Designing a minibinder against a hemerythrin-like protein

The target is a hemerythrin-like domain-containing protein from Alphaproteobacteria.

Target sequence: MKWDESYATGVKEIDDQHKMLFETTEVYRDVLAEGDGKTSYPGFLEFLAAYVEIHFAVEEECMLAHKCPFAGKNKAEHKQFMVAVRNEETAFQELGFEIGRVLKLLDLIENWLDSHIRRIDVHLNDCVN

Starting minibinder sequence: SQRRVRRLLRFLRRALDILEDIEDSVASGIIARRIRRLKRFVREAIDILEDIDDVYERAARRR

Backbone model:
Amino acid sequence: MKWDESYATGVKEIDDQHKMLFETTEVYRDVLAEGDGKTSYPGFLEFLAAYVEIHFAVEEECMLAHKCPFAGKNKAEHKQFMVAVRNEETAFQELGFEIGRVLKLLDLIENWLDSHIRRIDVHLNDCVN
Amino acid sequence: SQRRVRRLLRFLRRALDILEDIEDSVASGIIARRIRRLKRFVREAIDILEDIDDVYERAARRR
């Protein structure tokens, strides 16, 4: 999944953070394809969970500072995403690595990023500028 | 492989750069602390991968 200008929010910091999220899943898919997915998964999941929390906090603060009308919807969608991440953390702790579940998580992350950014985050441009 | 290690290093170094930019701009002490924690995790991963890359380099030079 590649970032392109259709995802641009007009806020450079947020756009750079979105690009890193897109690259995170892309890099891990490459690791999976090369056979190192099981060993790398705990590190990937830890990085993803922590980075996403930081990014969500930055984005939510930006929307509040500019009084964006969609700040509430944005935060609600962020909360739903974090539930999915926490569910996988629990499943990994209890069941270990399972390729089918991991591929579904990657699909969920990528589909969520595409939908969320295009429907909500791109409107930061209208709010900040 | 060494190519994969170097690809992961480039990725982690870019992530570190982004985290440093966020840290420079945030006012929240809670967020700043979370950033420092993640930077430490990333730096530790870089150190491990750099050691692996060095092993590959030394092996290649011995042949």

All the structures and binding effects described here are predicted by computation, and none has been measured.

The first candidate swaps Ala15Trp in the binder's first helix, and it is predicted to impair binding. In the starting design, which serves as the baseline, Ala15 rests its methyl group against the target's Met20 and Phe47. With tryptophan there, the binder cannot be placed reliably on the target. The likely reason is that a large double ring does not fit where the helix lies so close to the surface.

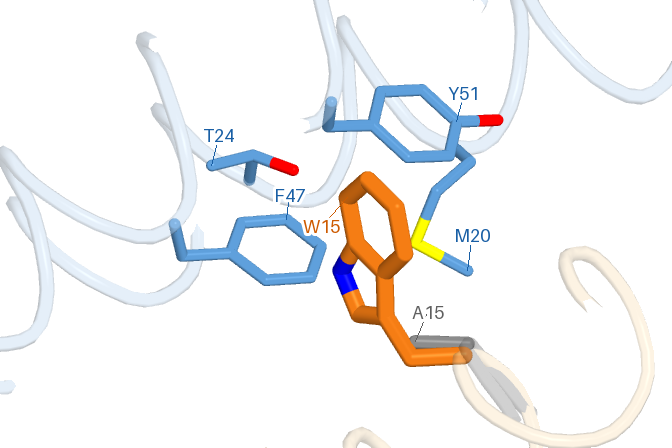
Ala15Trp, laid onto the earlier design's pose, near the target's Met20, Thr24, Phe47 and Tyr51, with the old side chain gray, the new one orange and the target's residues blue. Here and below, any dashes link polar atoms that lie close in one sampled model; only those that persist from model to model count as bonds in the text.

The next candidate combines Arg7Leu and Phe11Leu, and computed binding goes down. In the baseline, the binder's Arg7 forms a salt bridge, a pairing of opposite charges, with the target's Asp30. Its Phe11 spreads across the target's Met20, Glu23, Thr24, Val27 and Phe47. The variant gives up both a charge and an aromatic ring, and with no dependable pose to inspect, their effects cannot be separated.

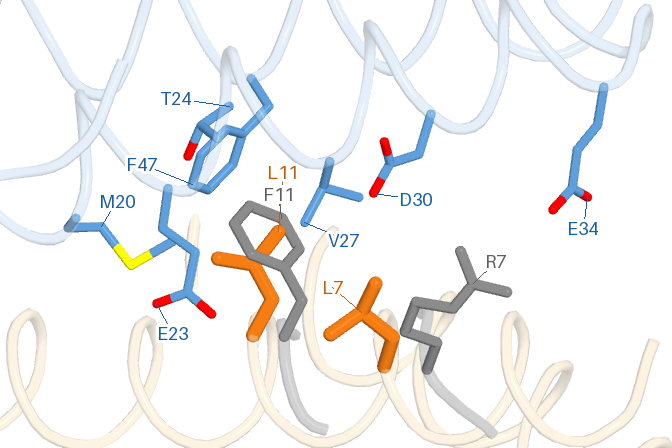
Arg7Leu and Phe11Leu, with target residues including Met20, Glu23, Val27, Asp30 and Phe47.

Pairing Phe11Leu with Phe41Trp comes out behind in the prediction. The binder's Phe41, on the second helix, lies against the target's Gly43 and Glu46, but where the new side chains would sit is uncertain. This candidate shares Phe11Leu with the previous one, which casts suspicion on that swap without isolating it. Leucine is hydrophobic, but it lacks the broad, flat face of phenylalanine.

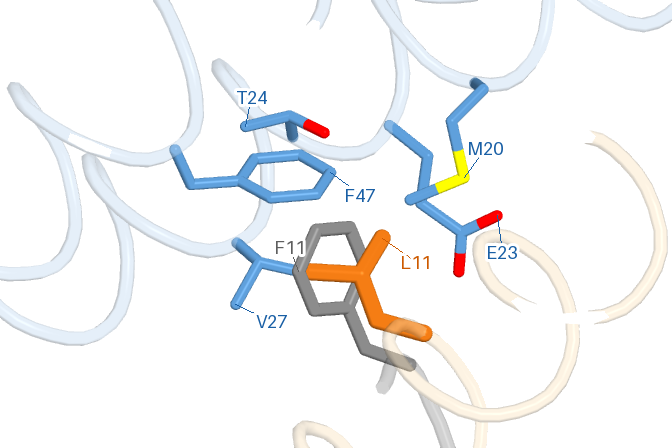
Phe11Leu beside the target's Met20, Glu23, Thr24, Val27 and Phe47.

Ser25Arg together with Leu38Trp is predicted to be damaging. The binder's Ser25 makes a hydrogen bond to the target's Glu13, while its Leu38 nestles among the target's Phe47, Ala50, Tyr51 and Ile54. Both replacements are much larger, and the modelled complex becomes unreliable. Arginine could in principle pair with a glutamate, so crowding around the tryptophan is a plausible cause, though either swap could be responsible.

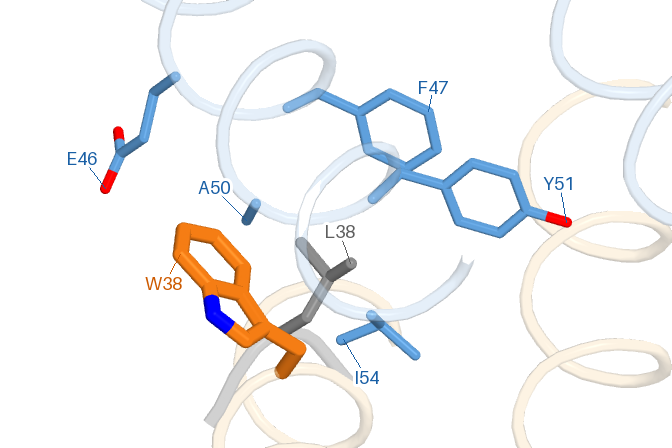
Leu38Trp among the target's Glu46, Phe47, Ala50, Tyr51 and Ile54.

With Ala15Gly and Leu19Ala, computed binding falls. These swaps remove the methyl group that meets the target's Met20 and Phe47 and most of the side chain that meets its Tyr51. No trustworthy pose emerges. The pair probably leaves too little hydrophobic surface here, and glycine also tends to loosen a helix.

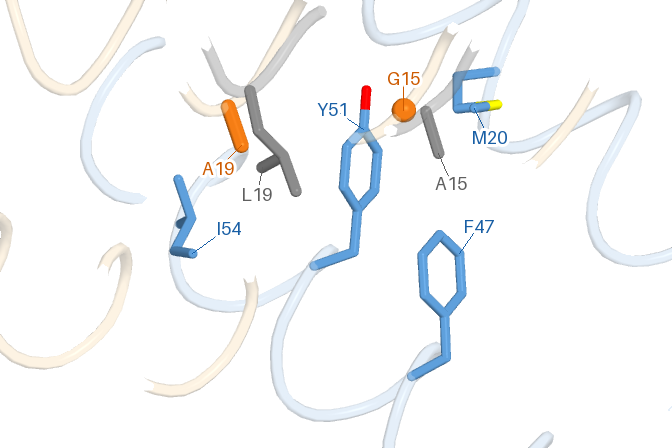
Ala15Gly and Leu19Ala facing the target's Met20, Phe47, Tyr51 and Ile54.

Arg4Ala, near the start of the binder, is predicted to improve binding. The arginine formed salt bridges with the target's Glu34 and Asp36, whereas alanine simply rests against Glu34. Other binder residues take up new roles: Ser1 hydrogen-bonds to Glu34 and, through its backbone, to Asp36, and Arg7 adds a salt bridge to the target's Glu23. Removing a long, flexible side chain may let this end of the binder settle against the acidic patch. The design with Ala4 becomes the baseline.

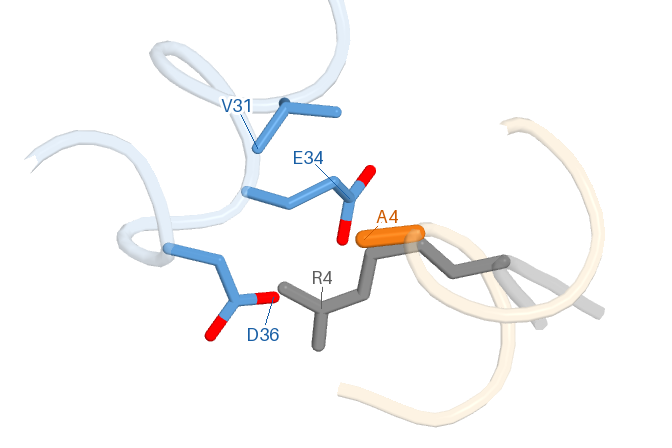
Arg4Ala next to the target's Val31, Glu34 and Asp36.

Arg14Lys is predicted to be tolerated, with about the same binding as the baseline. Lysine keeps the salt bridge that arginine made to the target's Glu23, suggesting that either long, positive side chain can do the job. With nothing gained, the baseline retains Arg14.

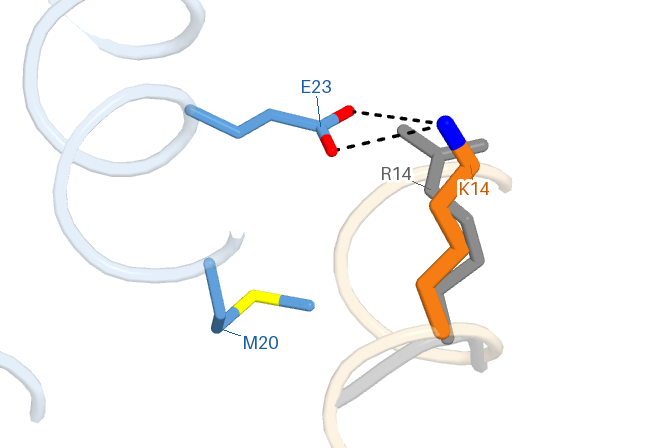
Arg14Lys alongside the target's Met20 and Glu23.

The candidate carrying Ala15Leu comes out behind in the prediction. Leucine keeps alanine's contacts with the target's Met20 and Phe47 and also reaches Tyr51. Farther away, however, the binder loses the backbone hydrogen bond from Ser1 to the target's Asp36, the contact of Ala4 with Glu34, and the salt bridge from Arg7 to Glu23. The extra bulk seems to shift the helix, so that a local gain is paid for at its tip.

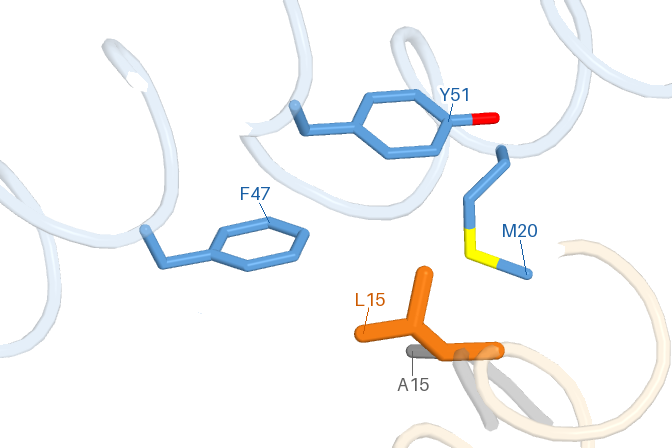
Ala15Leu against the target's Met20, Phe47 and Tyr51.

Ser1Ala is predicted to be harmful. The binder's serine was hydrogen-bonded to the target's Glu34 and Asp36, but alanine keeps no lasting contact. Even the backbone bond disappears, which suggests that the serine hydroxyl helps hold the end of the chain in position.

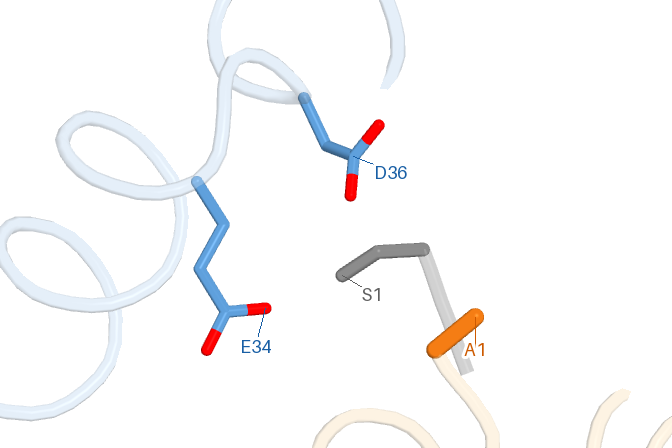
Ser1Ala near the target's Glu34 and Asp36.

When Arg14Ser and Ala15Val are made together, computed binding goes down. Serine loses the salt bridge to the target's Glu23 and only grazes Met20. Valine still meets the target's Met20 and Phe47, but the binder's Ile18 leaves the target's Tyr51, and its Leu38 and Val42 both leave Phe47. A branched side chain at position 15 may be prying the surfaces apart, although the missing charge could matter as well.

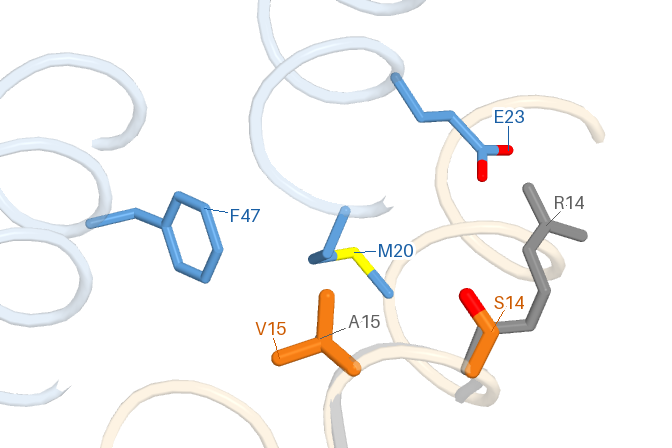
Arg14Ser and Ala15Val with the target's Met20, Glu23 and Phe47.

Ser1Gln is predicted to impair binding. Glutamine can form hydrogen bonds, yet here it merely brushes the target's Glu34 and Asp36. The binder's Ala4 also loses touch with Glu34, and its Arg7 with the target's Val27. Taken with the alanine result, this suggests that position 1 needs a polar group held close to the backbone, as serine's is.

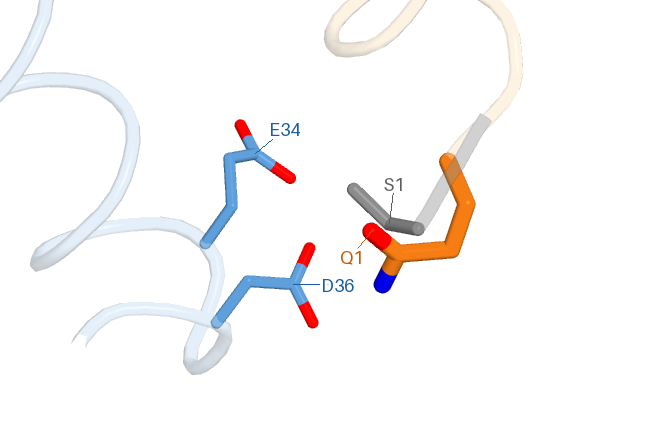
Ser1Gln beside the target's Glu34 and Asp36.

Phe11Ile is predicted to be severely damaging. The phenylalanine covered the target's surface from Met20 to Val27 and touched Phe47, and with isoleucine the binder has no credible placement. Because this swap is made alone, it points directly to position 11. Hydrophobicity is apparently not enough: like leucine, isoleucine probably cannot match the reach and flat shape of the ring.

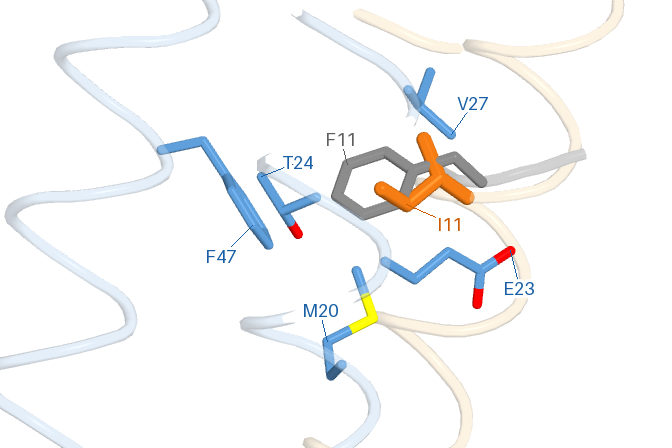
Phe11Ile amid the target's Met20, Glu23, Thr24, Val27 and Phe47.

Asp21Ser combined with Phe41Trp comes out ahead in the prediction. Tryptophan keeps the contacts with the target's Gly43 and Glu46, extends to Phe47, and adds a hydrogen bond to Glu46, which its ring nitrogen is able to donate. Binder position 21 has no persistent target contact before or after. The visible gains are at the tryptophan, but removing a negative charge may also help against this acidic surface, so neither swap can take sole credit. Both enter the baseline.

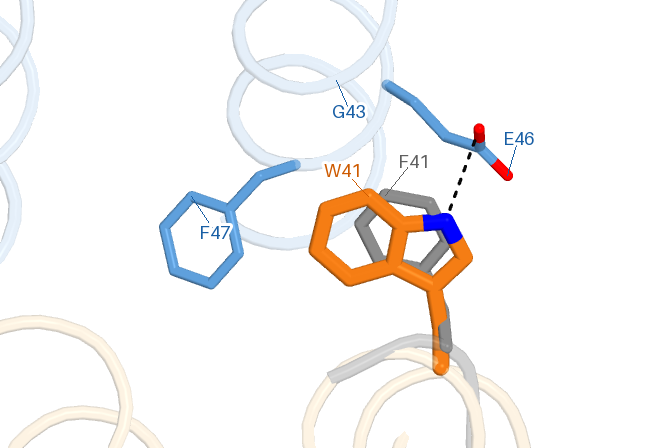
Phe41Trp by the target's Gly43, Glu46 and Phe47.

With Ala15Asp and Trp41Ser, computed binding drops steeply. The first swap puts a charge where a methyl group met the target's Met20 and Phe47, and the second removes the ring that covered its Gly43, Glu46 and Phe47. The resulting pose is too uncertain to interpret. Burying a charge and stripping away hydrophobic contact are both likely to be costly.

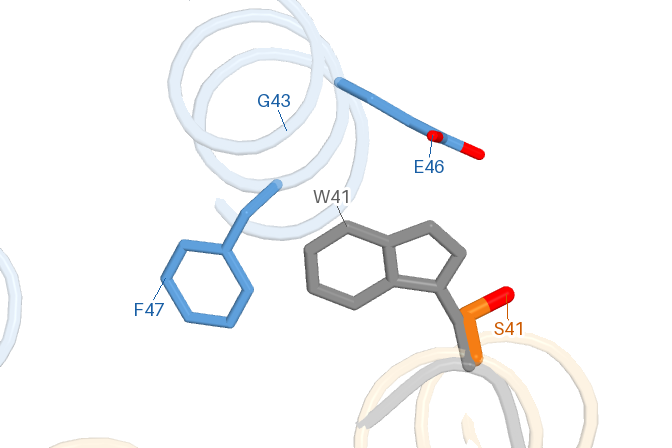
Trp41Ser opposite the target's Gly43, Glu46 and Phe47.

Arg7Asp with Phe11Tyr comes out far behind in the prediction. The binder's Arg7 was paired with the target's Glu23 and Asp30 and touched Val27, so an aspartate there would face like charges. Tyrosine keeps the ring at position 11 but adds a hydroxyl, which may have no room or partner in that snug site. The complex cannot be modelled with confidence, and the blame cannot be divided.

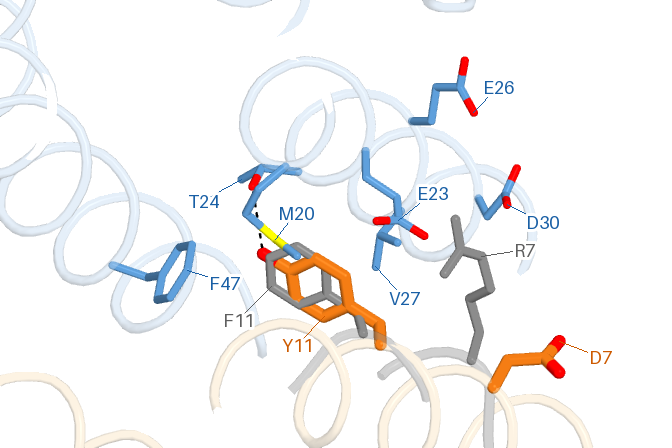
Arg7Asp and Phe11Tyr, with target residues including Met20, Glu23, Val27, Asp30 and Phe47.

Arg7Leu on its own is predicted to be advantageous. Leucine gives up the salt bridges to the target's Glu23 and Asp30 and the contact with Val27, and just lies against Asp30. These contacts do not explain the gain, though exposed salt bridges often contribute little because they compete with water. The result also points to Phe11Leu as the likelier problem in the earlier pairing, albeit on a different baseline. Leu7 is carried forward.

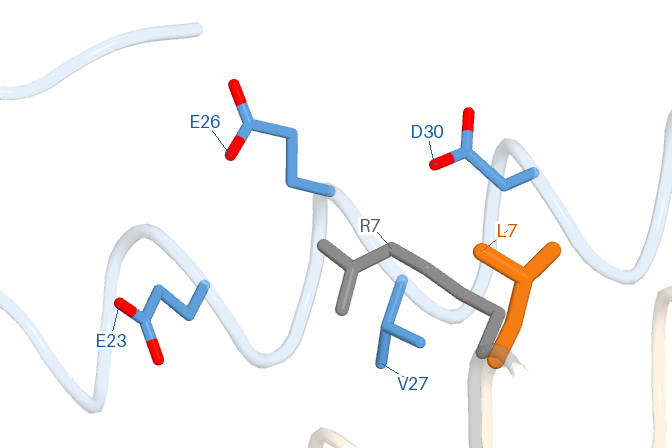
Arg7Leu near the target's Glu23, Glu26, Val27 and Asp30.

Arg34Lys, on the binder's second helix, is predicted to be harmless but no real help. Lysine keeps arginine's contact with the target's Ile54 and adds a salt bridge to Glu53. A new charge pair evidently need not raise computed binding, and Arg34 stays.

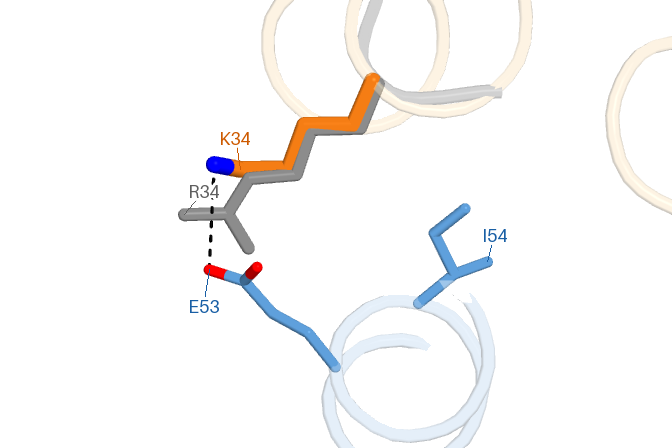
Arg34Lys next to the target's Glu53 and Ile54.

With Ile18Val and Val26Thr, computed binding goes up. In the current baseline, the binder's Ile18 meets the target's Tyr51, and the smaller valine meets both Tyr51 and Met20. In the binder's loop, Val26 skimmed the target's Val58, and threonine skims Glu61 instead. The binder's Ile31 also gains contact with the target's Val58. The helices may be seating a little differently, but the two swaps are not tested apart. Both join the baseline.

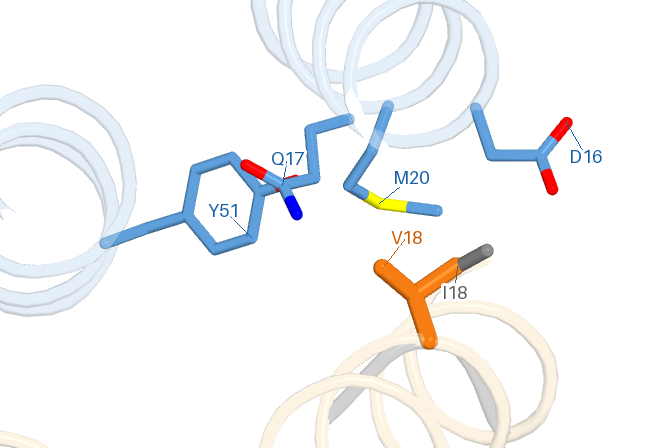
Ile18Val with the target's Asp16, Gln17, Met20 and Tyr51.

On this baseline, Arg34Lys leaves computed binding about unchanged. Once again lysine touches the target's Ile54 and pairs with Glu53. The hydrocarbon stem that both side chains can lay against Ile54 may matter more than the charged tip. The baseline keeps Arg34.

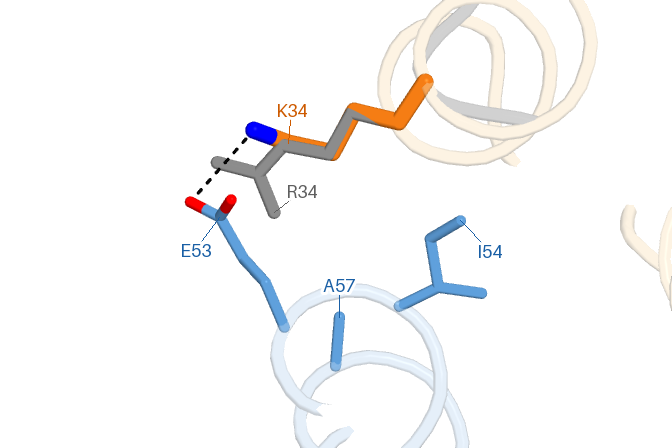
Arg34Lys beside the target's Glu53, Ile54 and Ala57.

The best design overall carries Arg4Ala, Arg7Leu, Ile18Val, Asp21Ser, Val26Thr and Phe41Trp. It comes out far ahead of the starting design in the prediction, and its interface is modelled with confidence.

Final sequence: SQRAVRLLLRFLRRALDVLESIEDSTASGIIARRIRRLKRWVREAIDILEDIDDVYERAARRR

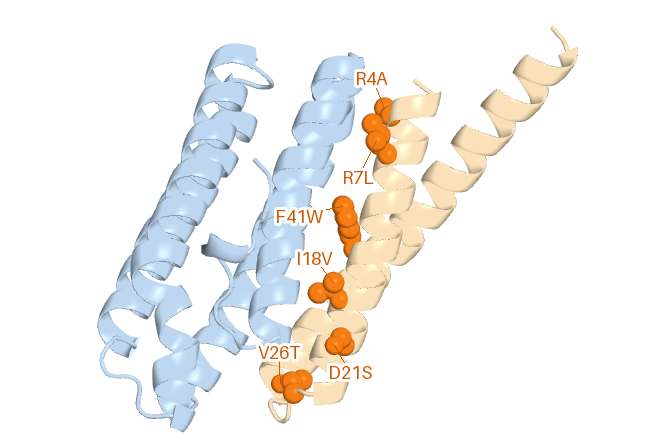
The whole final complex, with the target pale blue, the binder pale orange and the side chains that differ from the start shown as orange spheres.

The predictions favor a binder whose two helices fit closely over the target's hydrophobic patch of Met20, Val27, Phe47, Tyr51 and Ile54. On the first helix, they favor phenylalanine at position 11 and alanine at 15, with Val18, Leu19 and Ile22 continuing the nonpolar stripe. On the second, the binder's Ile31, Ile35, Leu38 and Val42 complete the surface, though most of these are never varied. A large aromatic side chain appears to suit binder position 41, where tryptophan keeps its contacts with the target's Gly43, Glu46 and Phe47 in the final model, although the hydrogen bond does not persist.

Around the edges, the predictions favor serine at binder position 1 to hydrogen-bond with the target's Glu34 and Asp36, and alanine at 4 and leucine at 7 over the original arginines. Arginine and lysine serve about equally at binder position 14, opposite the target's Glu23, and at 34, over its Ile54. The changes to avoid are replacing the binder's Ser1, removing the ring of Phe11, and adding bulk at position 15. Evidence from paired swaps also cautions against glycine at 15, tyrosine at 11, tryptophan at 38, and a negative charge at 7 or 15. On this acidic target, computed binding seems to depend more on a close fit than on adding salt bridges.